An exposed strand edge, aromatic side chains and loops rich in polar and charged groups all lie close together at this site, so a binder must satisfy backbone hydrogen bonding, packing and charge at once. The target is a bacteriophage SP-beta YorD domain-containing protein from Enterococcus, or possibly one domain of it. Every structure and binding effect described here is computed, not measured.

Target sequence: MEIWVSVDKNGFLDGYSLNEQPDQIKVEVEKIPADFTNWKLEGSKLVHDPENAPIVEGGLTETELLREENEKLKKELEVTKEDLANTQLGLAEVYEIVLGGEI

Starting sequence of the 94-residue minibinder: SNISYISQRALQEASEEIIDLLLDNKEYIIKELGLSDKQIEKAIETLKKIAMGQAATEKEMEELEYVLEITKGLAGYLIYHFEVVLSFVRNFLQ

Predicted complex (target, then binder):
Amino acid sequence: MEIWVSVDKNGFLDGYSLNEQPDQIKVEVEKIPADFTNWKLEGSKLVHDPENAPIVEGGLTETELLREENEKLKKELEVTKEDLANTQLGLAEVYEIVLGGEI
Amino acid sequence: SNISYISQRALQEASEEIIDLLLDNKEYIIKELGLSDKQIEKAIETLKKIAMGQAATEKEMEELEYVLEITKGLAGYLIYHFEVVLSFVRNFLQ
Repeated sequence: MEIWVSVDKNGFLDGYSLNEQPDQIKVEVEKIPADFTNWKLEGSKLVHDPENAPIVEGGLTETELLREENEKLKKELEVTKEDLANTQLGLAEVYEIVLGGEI
Repeated sequence: SNISYISQRALQEASEEIIDLLLDNKEYIIKELGLSDKQIEKAIETLKKIAMGQAATEKEMEELEYVLEITKGLAGYLIYHFEVVLSFVRNFLQ
């Protein structure tokens, strides 16, 4: 299939069109790569070069950050509950040893 | 497909907005639109790959297209974002 690509200053793809566009370069591809920013234009051909490609920063969305924080807090709560339970059992054992099971 | 030009920046922005929509409406989508939790989570994983310019398989893209078609009516303010991602996915699958 034929597509028209735009490139950054280093020749890596930053966009494409299915129709001829001014200032875009025609290339022939079997399939549009999902990782097209990892491909650079050399002559009239695309070359896969992910190690030199620009970094596309994918951050966590606000909703994802909140979900991660909630999961961390749930885990901390479970650990704290477990520690509290173990402390309560330890105190009961000391009470039995020292006080002979008095309330 | 009405989108003539697709950029990585537009894909990243659209994918991230759709991820937030899916996460914010997950219970509604499962209950009222009939998607499973696993279908939604897989769609989010594929959207993250698209947003980060990473490779995805045909199966991942087909499954994403299905979820996007079902959910695209949830938020009229995201109609353009859905069009960008759906155009990319359909171009990949052809």

The binder has a short strand and four helices. Each trial applies one or more swaps to the reference, the best design up to that point. Swapped residues always belong to the binder.

Trial 1 makes the swap Gln94→Met at the C-terminus, where the glutamine has no lasting contact with the target. Versus the reference, the variant is predicted to bind better, and it takes over that role. Met94 packs against target Met1, probably giving the chain end a nonpolar contact that an amide suits less well.

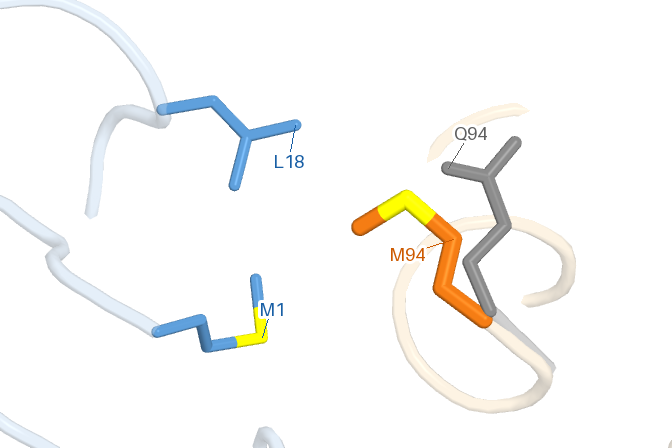
Gln94→Met near target Met1 and Leu18, with the old side chain in gray, the new one in orange and target residues in blue. These views use one predicted model apiece and draw its polar contacts as dashes; the text counts only contacts that most of the models share.

Trial 2 combines Leu11→His and Leu23→Ile in helix 1, where the leucines rest on target Phe36 and Glu64, respectively. The bottom line is much poorer predicted binding, and both swaps are dropped. No reliable complex emerges. Histidine may be too polar for the Phe36 surface, and β-branched isoleucine suits a helix less well, but either could be responsible.

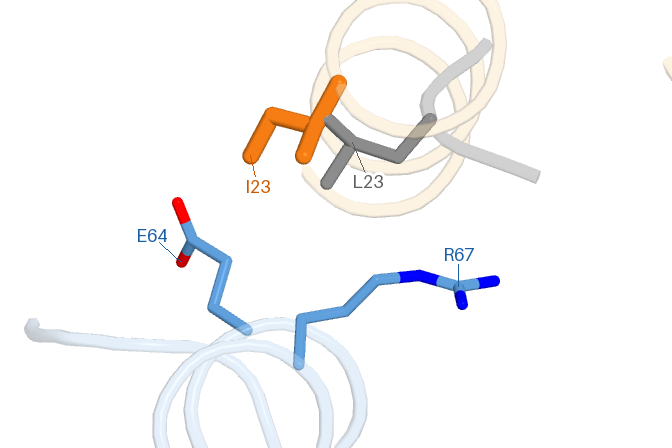
Leu23→Ile near target Glu64 and Arg67.

Trial 3 pairs Ser4→Asn with Lys48→Arg. Ser4, just before the strand, hydrogen-bonds through its backbone to target Ser17, while Lys48 in helix 2 forms a salt bridge with target Glu64. The model indicates improved binding, and both swaps are kept. Asn4 hydrogen-bonds to target Asn19 and to the backbone of Leu18 and Asn19. Arg48 retains the salt bridge, packs against target Leu60 and bonds to the Gly59 backbone. Both side chains reach farther and offer more polar groups, so either may account for the gain.

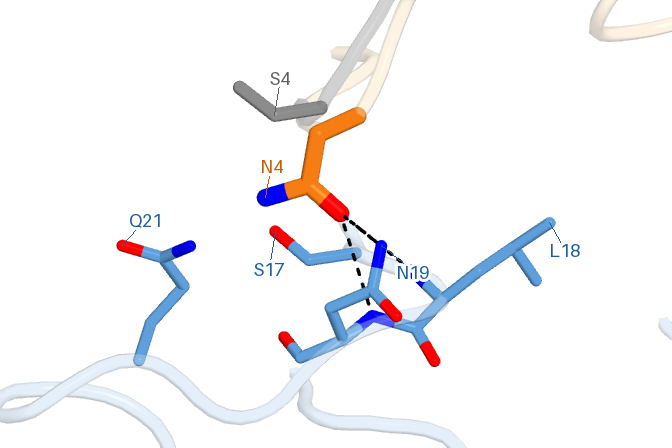
Ser4→Asn near target Ser17, Leu18, Asn19 and Gln21.

Trial 4 tests Asn4→Asp with Ile44→Lys. Asn4 bonds to target Leu18 and Asn19, and Ile44 only grazes target Glu64. Versus the reference, the pair is predicted to bind far worse and is discarded. The binder has no dependable placement, so contacts cannot show which new charge is at fault.

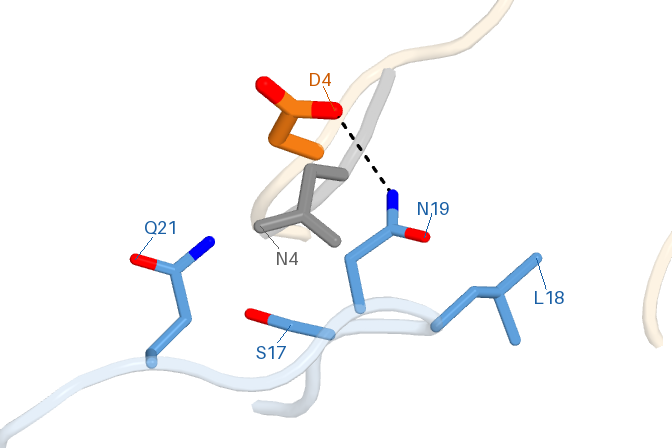
Asn4→Asp near target Ser17, Leu18, Asn19 and Gln21.

Trial 5 introduces Ile6→Pro in the strand, where isoleucine pairs backbone to backbone with target Tyr16 and packs against it. The computed result is much poorer binding, and Ile6 stays. No credible pose is found. Proline lacks a backbone NH and restricts the chain, which probably disrupts the strand pairing.

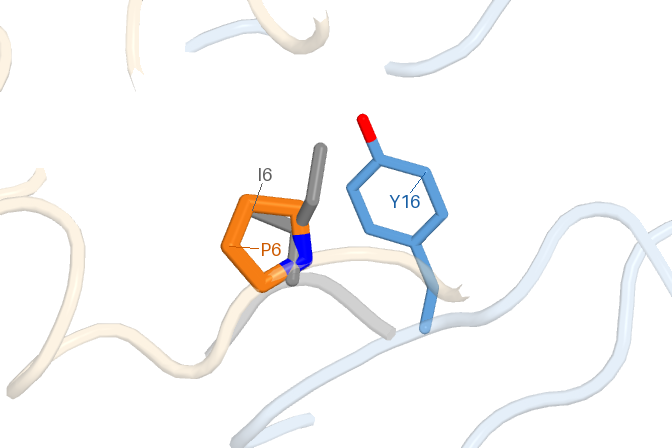
Ile6→Pro near target Tyr16, with the variant laid onto the reference pose.

Trial 6 combines Tyr5→His and Met52→Pro. Tyr5 hydrogen-bonds to target Ser6 and lies against Gly15, Tyr16 and Gln24, while Met52 in helix 2 brushes target Val56 and Gly58. The model gives severely impaired binding, and neither swap is kept. The pose becomes uncertain. A smaller ring may fail to span the tyrosine's contacts, or proline may distort the helix.

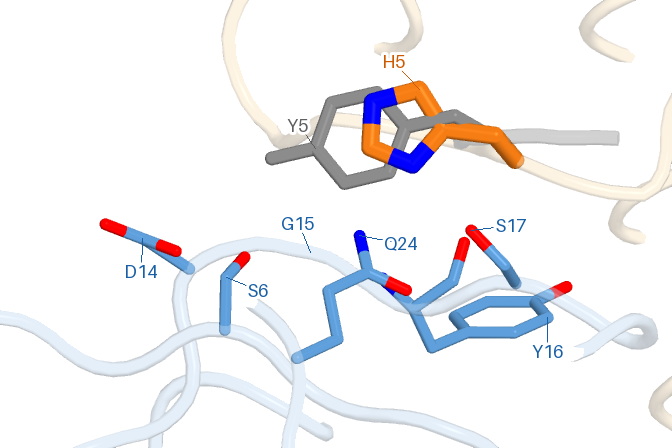
Tyr5→His near target Ser6, Gly15, Tyr16 and Gln24, with the variant laid onto the reference pose.

Trial 7 pairs Glu16→Asn in helix 1 with Ala55→Glu in a loop. The old residues touch target Thr61 and Asp35, respectively. Against the reference, this variant is expected to bind better, and it is carried forward. Both contacts persist, and binder Met52 settles against target Gly58. Glu55 also places a negative charge near Asp35, which would normally be unfavorable, so the contacts do not readily explain the gain.

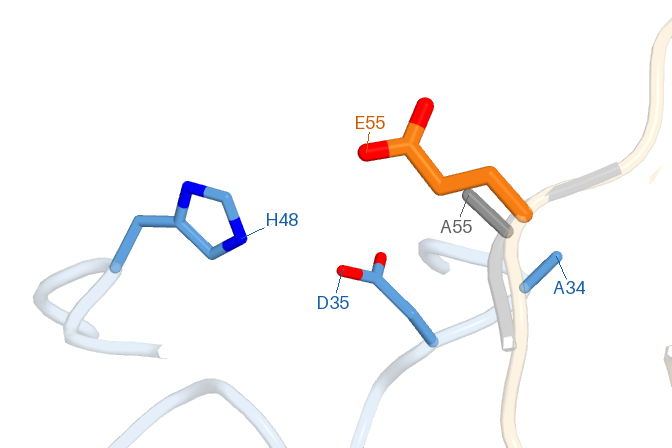
Ala55→Glu near target Ala34, Asp35 and His48.

Trial 8 tests Asn4→Asp with Leu23→Ala. In the current reference, Asn4 bonds to target Asn19, and Leu23 packs against target Thr63, Glu64 and Arg67. The net prediction is poorer binding, so the reference stands. Asp4 bonds to target Leu18, Asn19 and Gln21, but Ala23 makes no stable contact, and binder Ile19 and Asp20 let go of target Thr61. A loosened helix 1 is a plausible cause, though the aspartate may contribute.

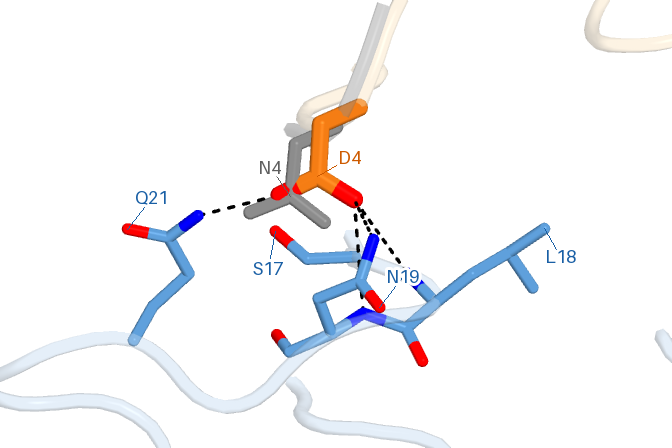
Asn4→Asp near target Ser17, Leu18, Asn19 and Gln21.

Trial 9 applies Asn16→Asp, Ile44→Arg, Gln54→Lys and Gly76→Pro. Asn16 rests on target Thr61, Ile44 skims target Glu64, Gln54 skims target Ala34 and Asp35, and Gly76 has no steady partner. The model indicates impaired binding, and the set is dropped. Binder Arg48 gains a salt bridge to target Glu68, but positions 16, 19 and 20 all lose Thr61, and the other new residues make marginal contact at most. Weaker helix 1 packing may matter, but no single swap can be blamed.

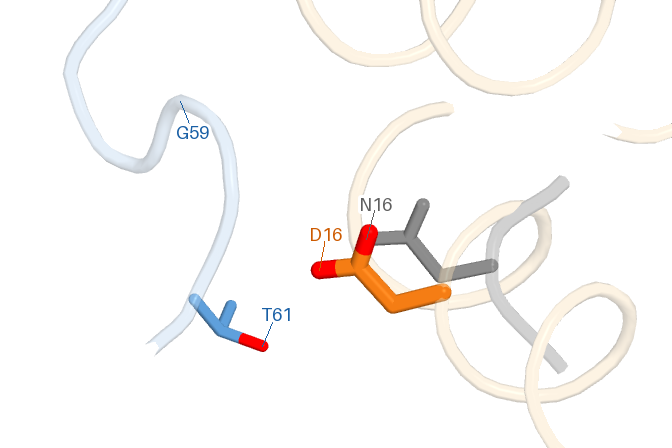
Asn16→Asp near target Gly59 and Thr61.

Trial 10 reverses a charge in helix 3 with Glu62→Lys, at a position without stable target contact. Versus the reference, the variant is predicted to bind about equally well and is not adopted. Lys62 likewise finds no partner, which probably explains the indifference, although binder Ile19 slips off target Thr61.

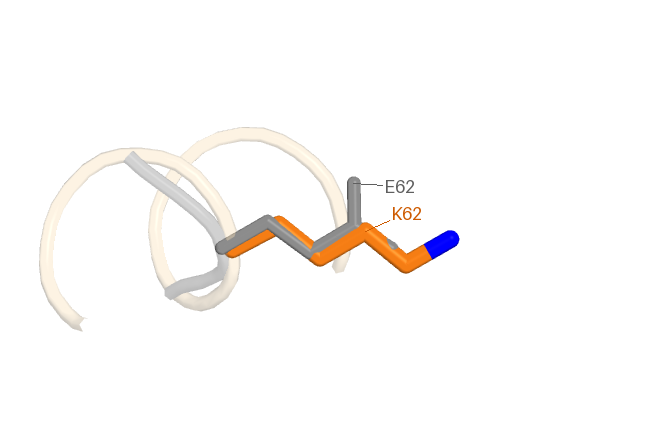
Glu62→Lys, with no target residue near enough to draw.

Trial 11 combines Ile19→Met and Glu58→Leu. Ile19 packs against target Thr61 and Glu64, and Glu58 in helix 3 forms a salt bridge with target Lys31. The bottom line is poorer predicted binding, and neither is retained. Met19 loses its footing, Leu58 hardly reaches Lys31, and binder Asp20 releases target Thr63. Gains elsewhere, including an Arg48 bridge to target Glu68, apparently do not offset the lost packing and charge pairing.

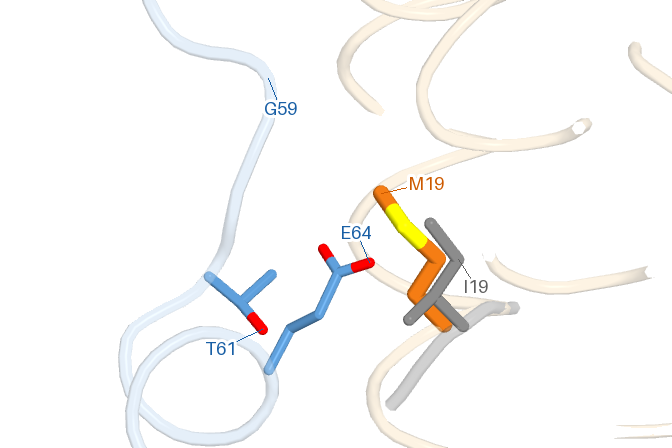
Ile19→Met near target Gly59, Thr61 and Glu64.

Trial 12 pairs Asn4→Val with Phe88→Leu. Asn4 bonds to target Asn19, and Phe88 in helix 4 sits against target Tyr16, Ala34 and Phe36. The model returns greatly impaired binding, and both swaps are discarded. No trustworthy pose remains. Valine has no side-chain hydrogen bonding, and leucine may fill the aromatic patch poorly, but the effects cannot be separated.

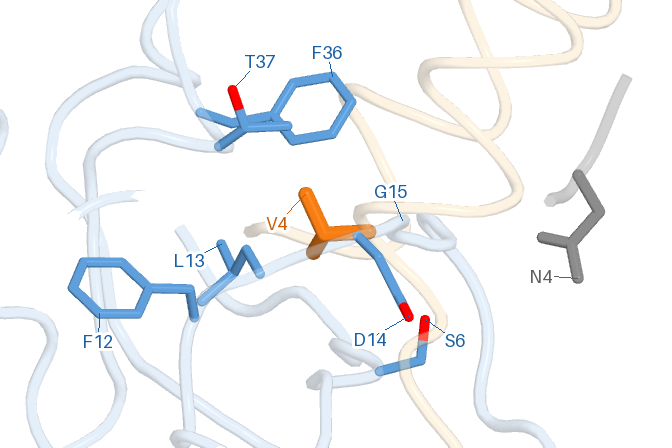
Asn4→Val, with the variant laid onto the reference pose and target residues including Asp14, Gly15, Phe36 and Thr37 drawn.

Trial 13 applies Asp20→Glu, Lys26→Glu, Gln54→Lys and Glu58→Asp. Asp20 bonds to and packs against target Thr61 and Thr63, Lys26 has no regular partner, Gln54 grazes target Ala34 and Asp35, and Glu58 pairs with target Lys31. Versus the reference, the set is predicted to bind better, and all four swaps are kept. Asp58 preserves the salt bridge, Lys54 remains marginal, and neither new glutamate holds the target. Helix 1 trades its contacts with target Thr61 and Glu64 for target Gly58, where binder Gln12 packs and Asn16 bonds to the backbone. This reseating may be the benefit, but it cannot be assigned to one swap.

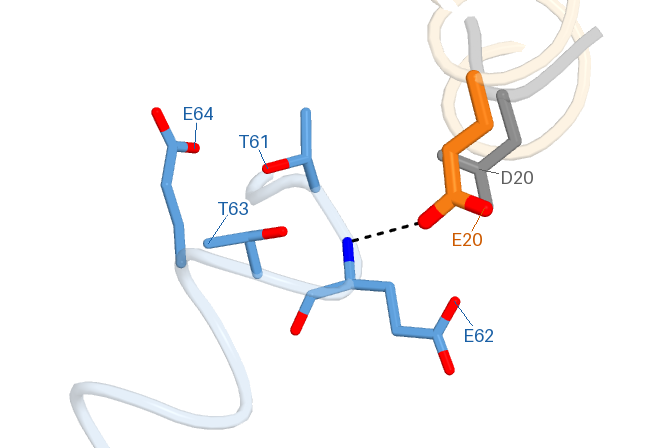
Asp20→Glu near target Thr61, Glu62, Thr63 and Glu64.

Trial 14 tests Asn4→Asp with Gln8→Pro. Asn4 bonds to target Asn19, while Gln8, early in helix 1, pairs with the backbone of target Asp14 and packs against Phe36, Thr37 and Val56. The computed result is much poorer binding, and the reference is unchanged. Asp4 again adds hydrogen bonds, but Pro8 loses the backbone bond and Val56, and helix 1 leaves target Gly58. Proline's missing NH is a likely cause, although every variant containing Asp4 has also been predicted to bind worse.

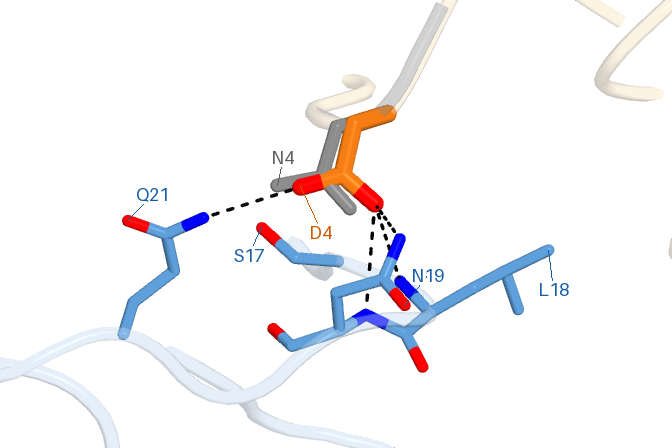
Asn4→Asp near target Ser17, Leu18, Asn19 and Gln21.

Trial 15 makes the swap Ile6→Phe at the strand position that pairs with and packs against target Tyr16. The model indicates severely impaired binding, so isoleucine stays. Phe6 keeps both interactions and reaches target Leu18, but binder Tyr5 loses target Ser6 and Gln24, and binder Asn91 loses its hydrogen bond to Tyr16. The larger ring seems to displace its neighbors.

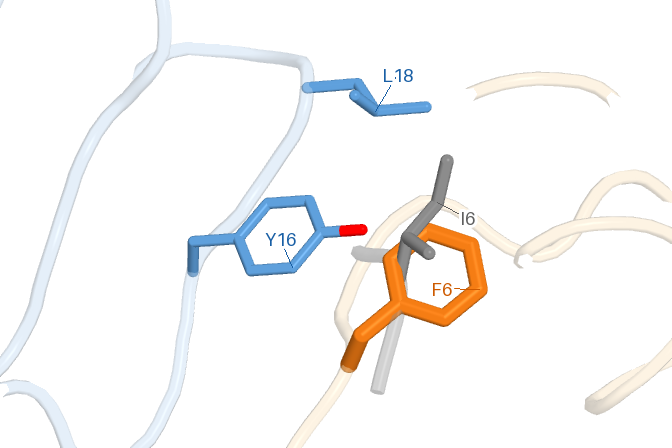
Ile6→Phe near target Tyr16 and Leu18.

Trial 16 applies Asn16→Tyr, Glu20→Ser, Met61→Ala and Phe88→Arg. Asn16 bonds to the target Gly58 backbone, Glu20 has no lasting contact, Met61 brushes target Ala34, and Phe88 rests on target Tyr16, Ala34 and Phe36. Against the reference, the variant is expected to bind far worse and is dropped. The model cannot place it with confidence. A charge in the aromatic patch is a reasonable suspect, though not an isolated one.

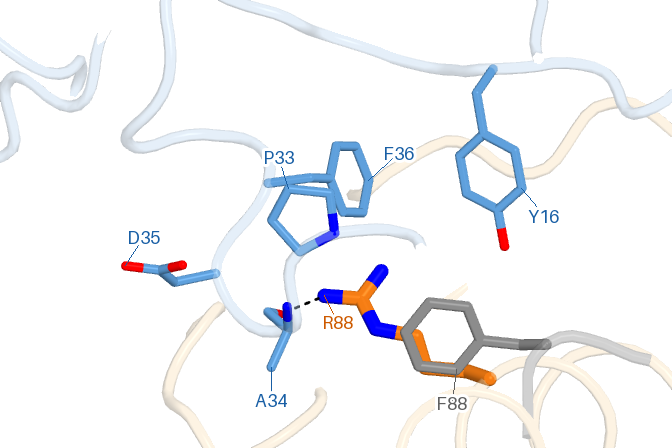
Phe88→Arg near target Tyr16, Ala34, Asp35 and Phe36.

Trial 17 makes the reversion Glu55→Ala, where glutamate packs against the similarly charged target Asp35. The net prediction is much poorer binding, and Glu55 stays. Ala55 still touches Asp35, while binder Asn16 loses its bond to target Gly58 and Glu20 and Leu23 gain contacts among target Thr61, Thr63 and Glu64. Glutamate may help set the seating of helix 1 indirectly, since its local contacts do not explain the preference.

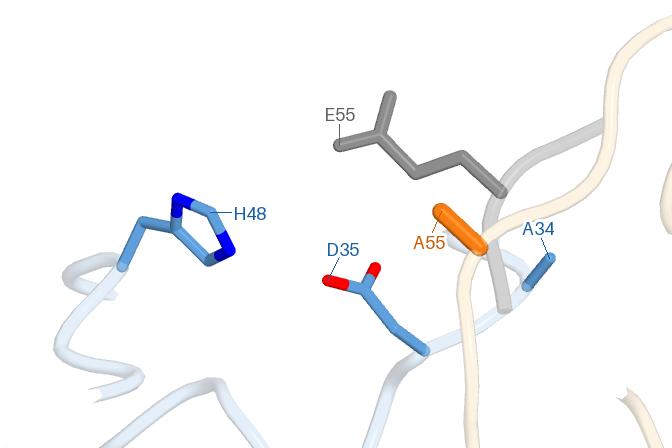
Glu55→Ala near target Ala34, Asp35 and His48.

Trial 18 combines Gly53→Tyr and Asp58→Tyr. Gly53, in a loop, lightly touches target Ala34, Asp35, Thr37, Asn38 and Val56, and Asp58 pairs with target Lys31. The model gives greatly impaired binding, and neither swap is kept. Tyr53 packs against target Phe36, Thr37 and Val56, while binder Gln8 loses Val56 and Tyr58 only grazes Lys31. Crowding, the lost salt bridge or both may be responsible.

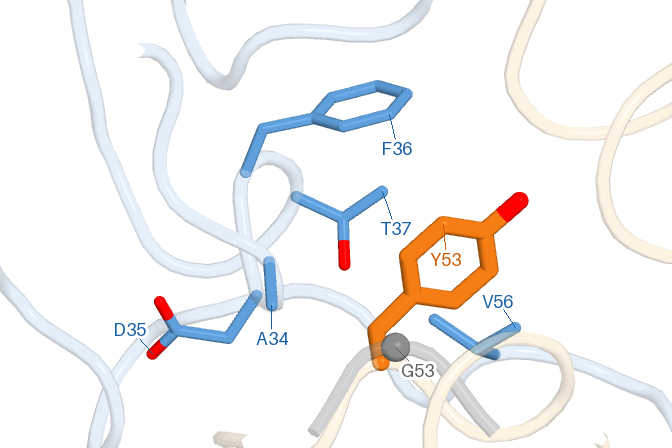
Gly53→Tyr near target Ala34, Asp35, Phe36, Thr37 and Val56.

Trial 19 introduces Val84→Pro within helix 4, where valine makes no stable target contact. Versus the reference, the variant is predicted to bind far worse and is discarded. Pro84 has no partner either, yet binder Asn91 stops packing against target Tyr16, and Asn4 and Asn16 lose their bonds to the target backbone. Proline probably distorts the helix that presents Phe88, Asn91 and Phe92.

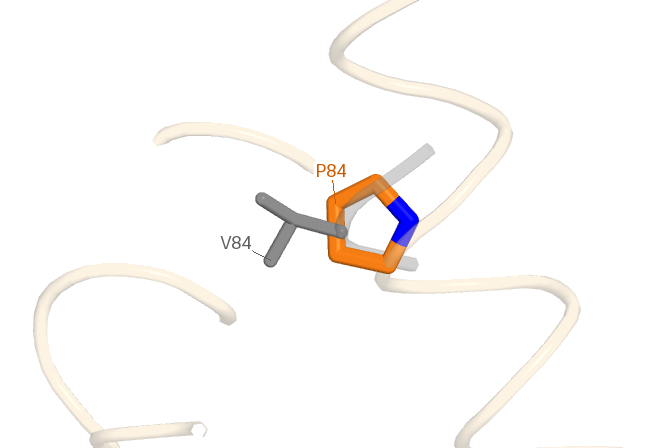
Val84→Pro, with no target residue near enough to draw.

The best design overall comes from trial 13 and is predicted to bind far better than the start, with a confidently modelled interface. It carries Ser4→Asn, Glu16→Asn, Asp20→Glu, Lys26→Glu, Lys48→Arg, Gln54→Lys, Ala55→Glu, Glu58→Asp and Gln94→Met. The contacts first seen for Arg48 and Met94 are no longer steady features of this complex.

Final sequence: SNINYISQRALQEASNEIIELLLDNEEYIIKELGLSDKQIEKAIETLRKIAMGKEATDKEMEELEYVLEITKGLAGYLIYHFEVVLSFVRNFLM

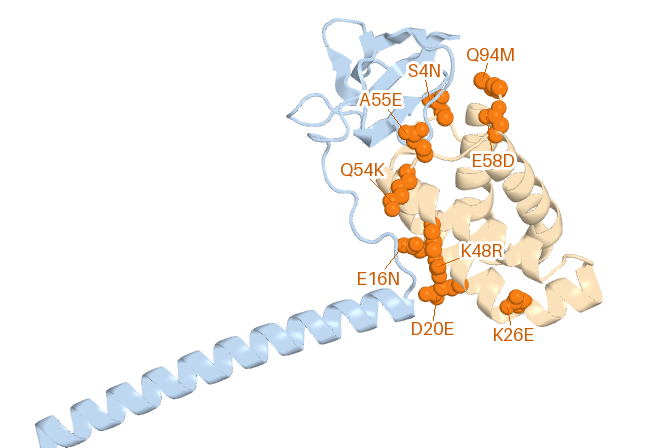
The whole final complex, with the target in pale blue, the binder in pale orange and side chains that differ from the start as orange spheres.

The predictions favor a binder that pairs its backbone with target Tyr16 and Asp14 through positions 6 and 8, with a compact hydrophobic side chain such as isoleucine at 6. Around this, they favor Tyr5 against target Ser6, Gly15, Tyr16 and Gln24, with Leu11, Phe88 and Phe92 covering the patch formed by target Tyr16, Ala34 and Phe36. The preferred polar contacts are amides at 4, 12, 16 and 91, facing target Asn19, Glu57, Gly58 and Tyr16, respectively, and an acid at 58 for target Lys31. Glutamate is favored over alanine at 55 despite the nearby target Asp35. Apart from those at 6 and 55, these side-chain preferences rest on modelled contacts or combined swaps. The predictions disfavor proline in the strand or helices, a bulky ring at 6 and, less certainly, a bulky residue at 53 or loss of the ring at 88.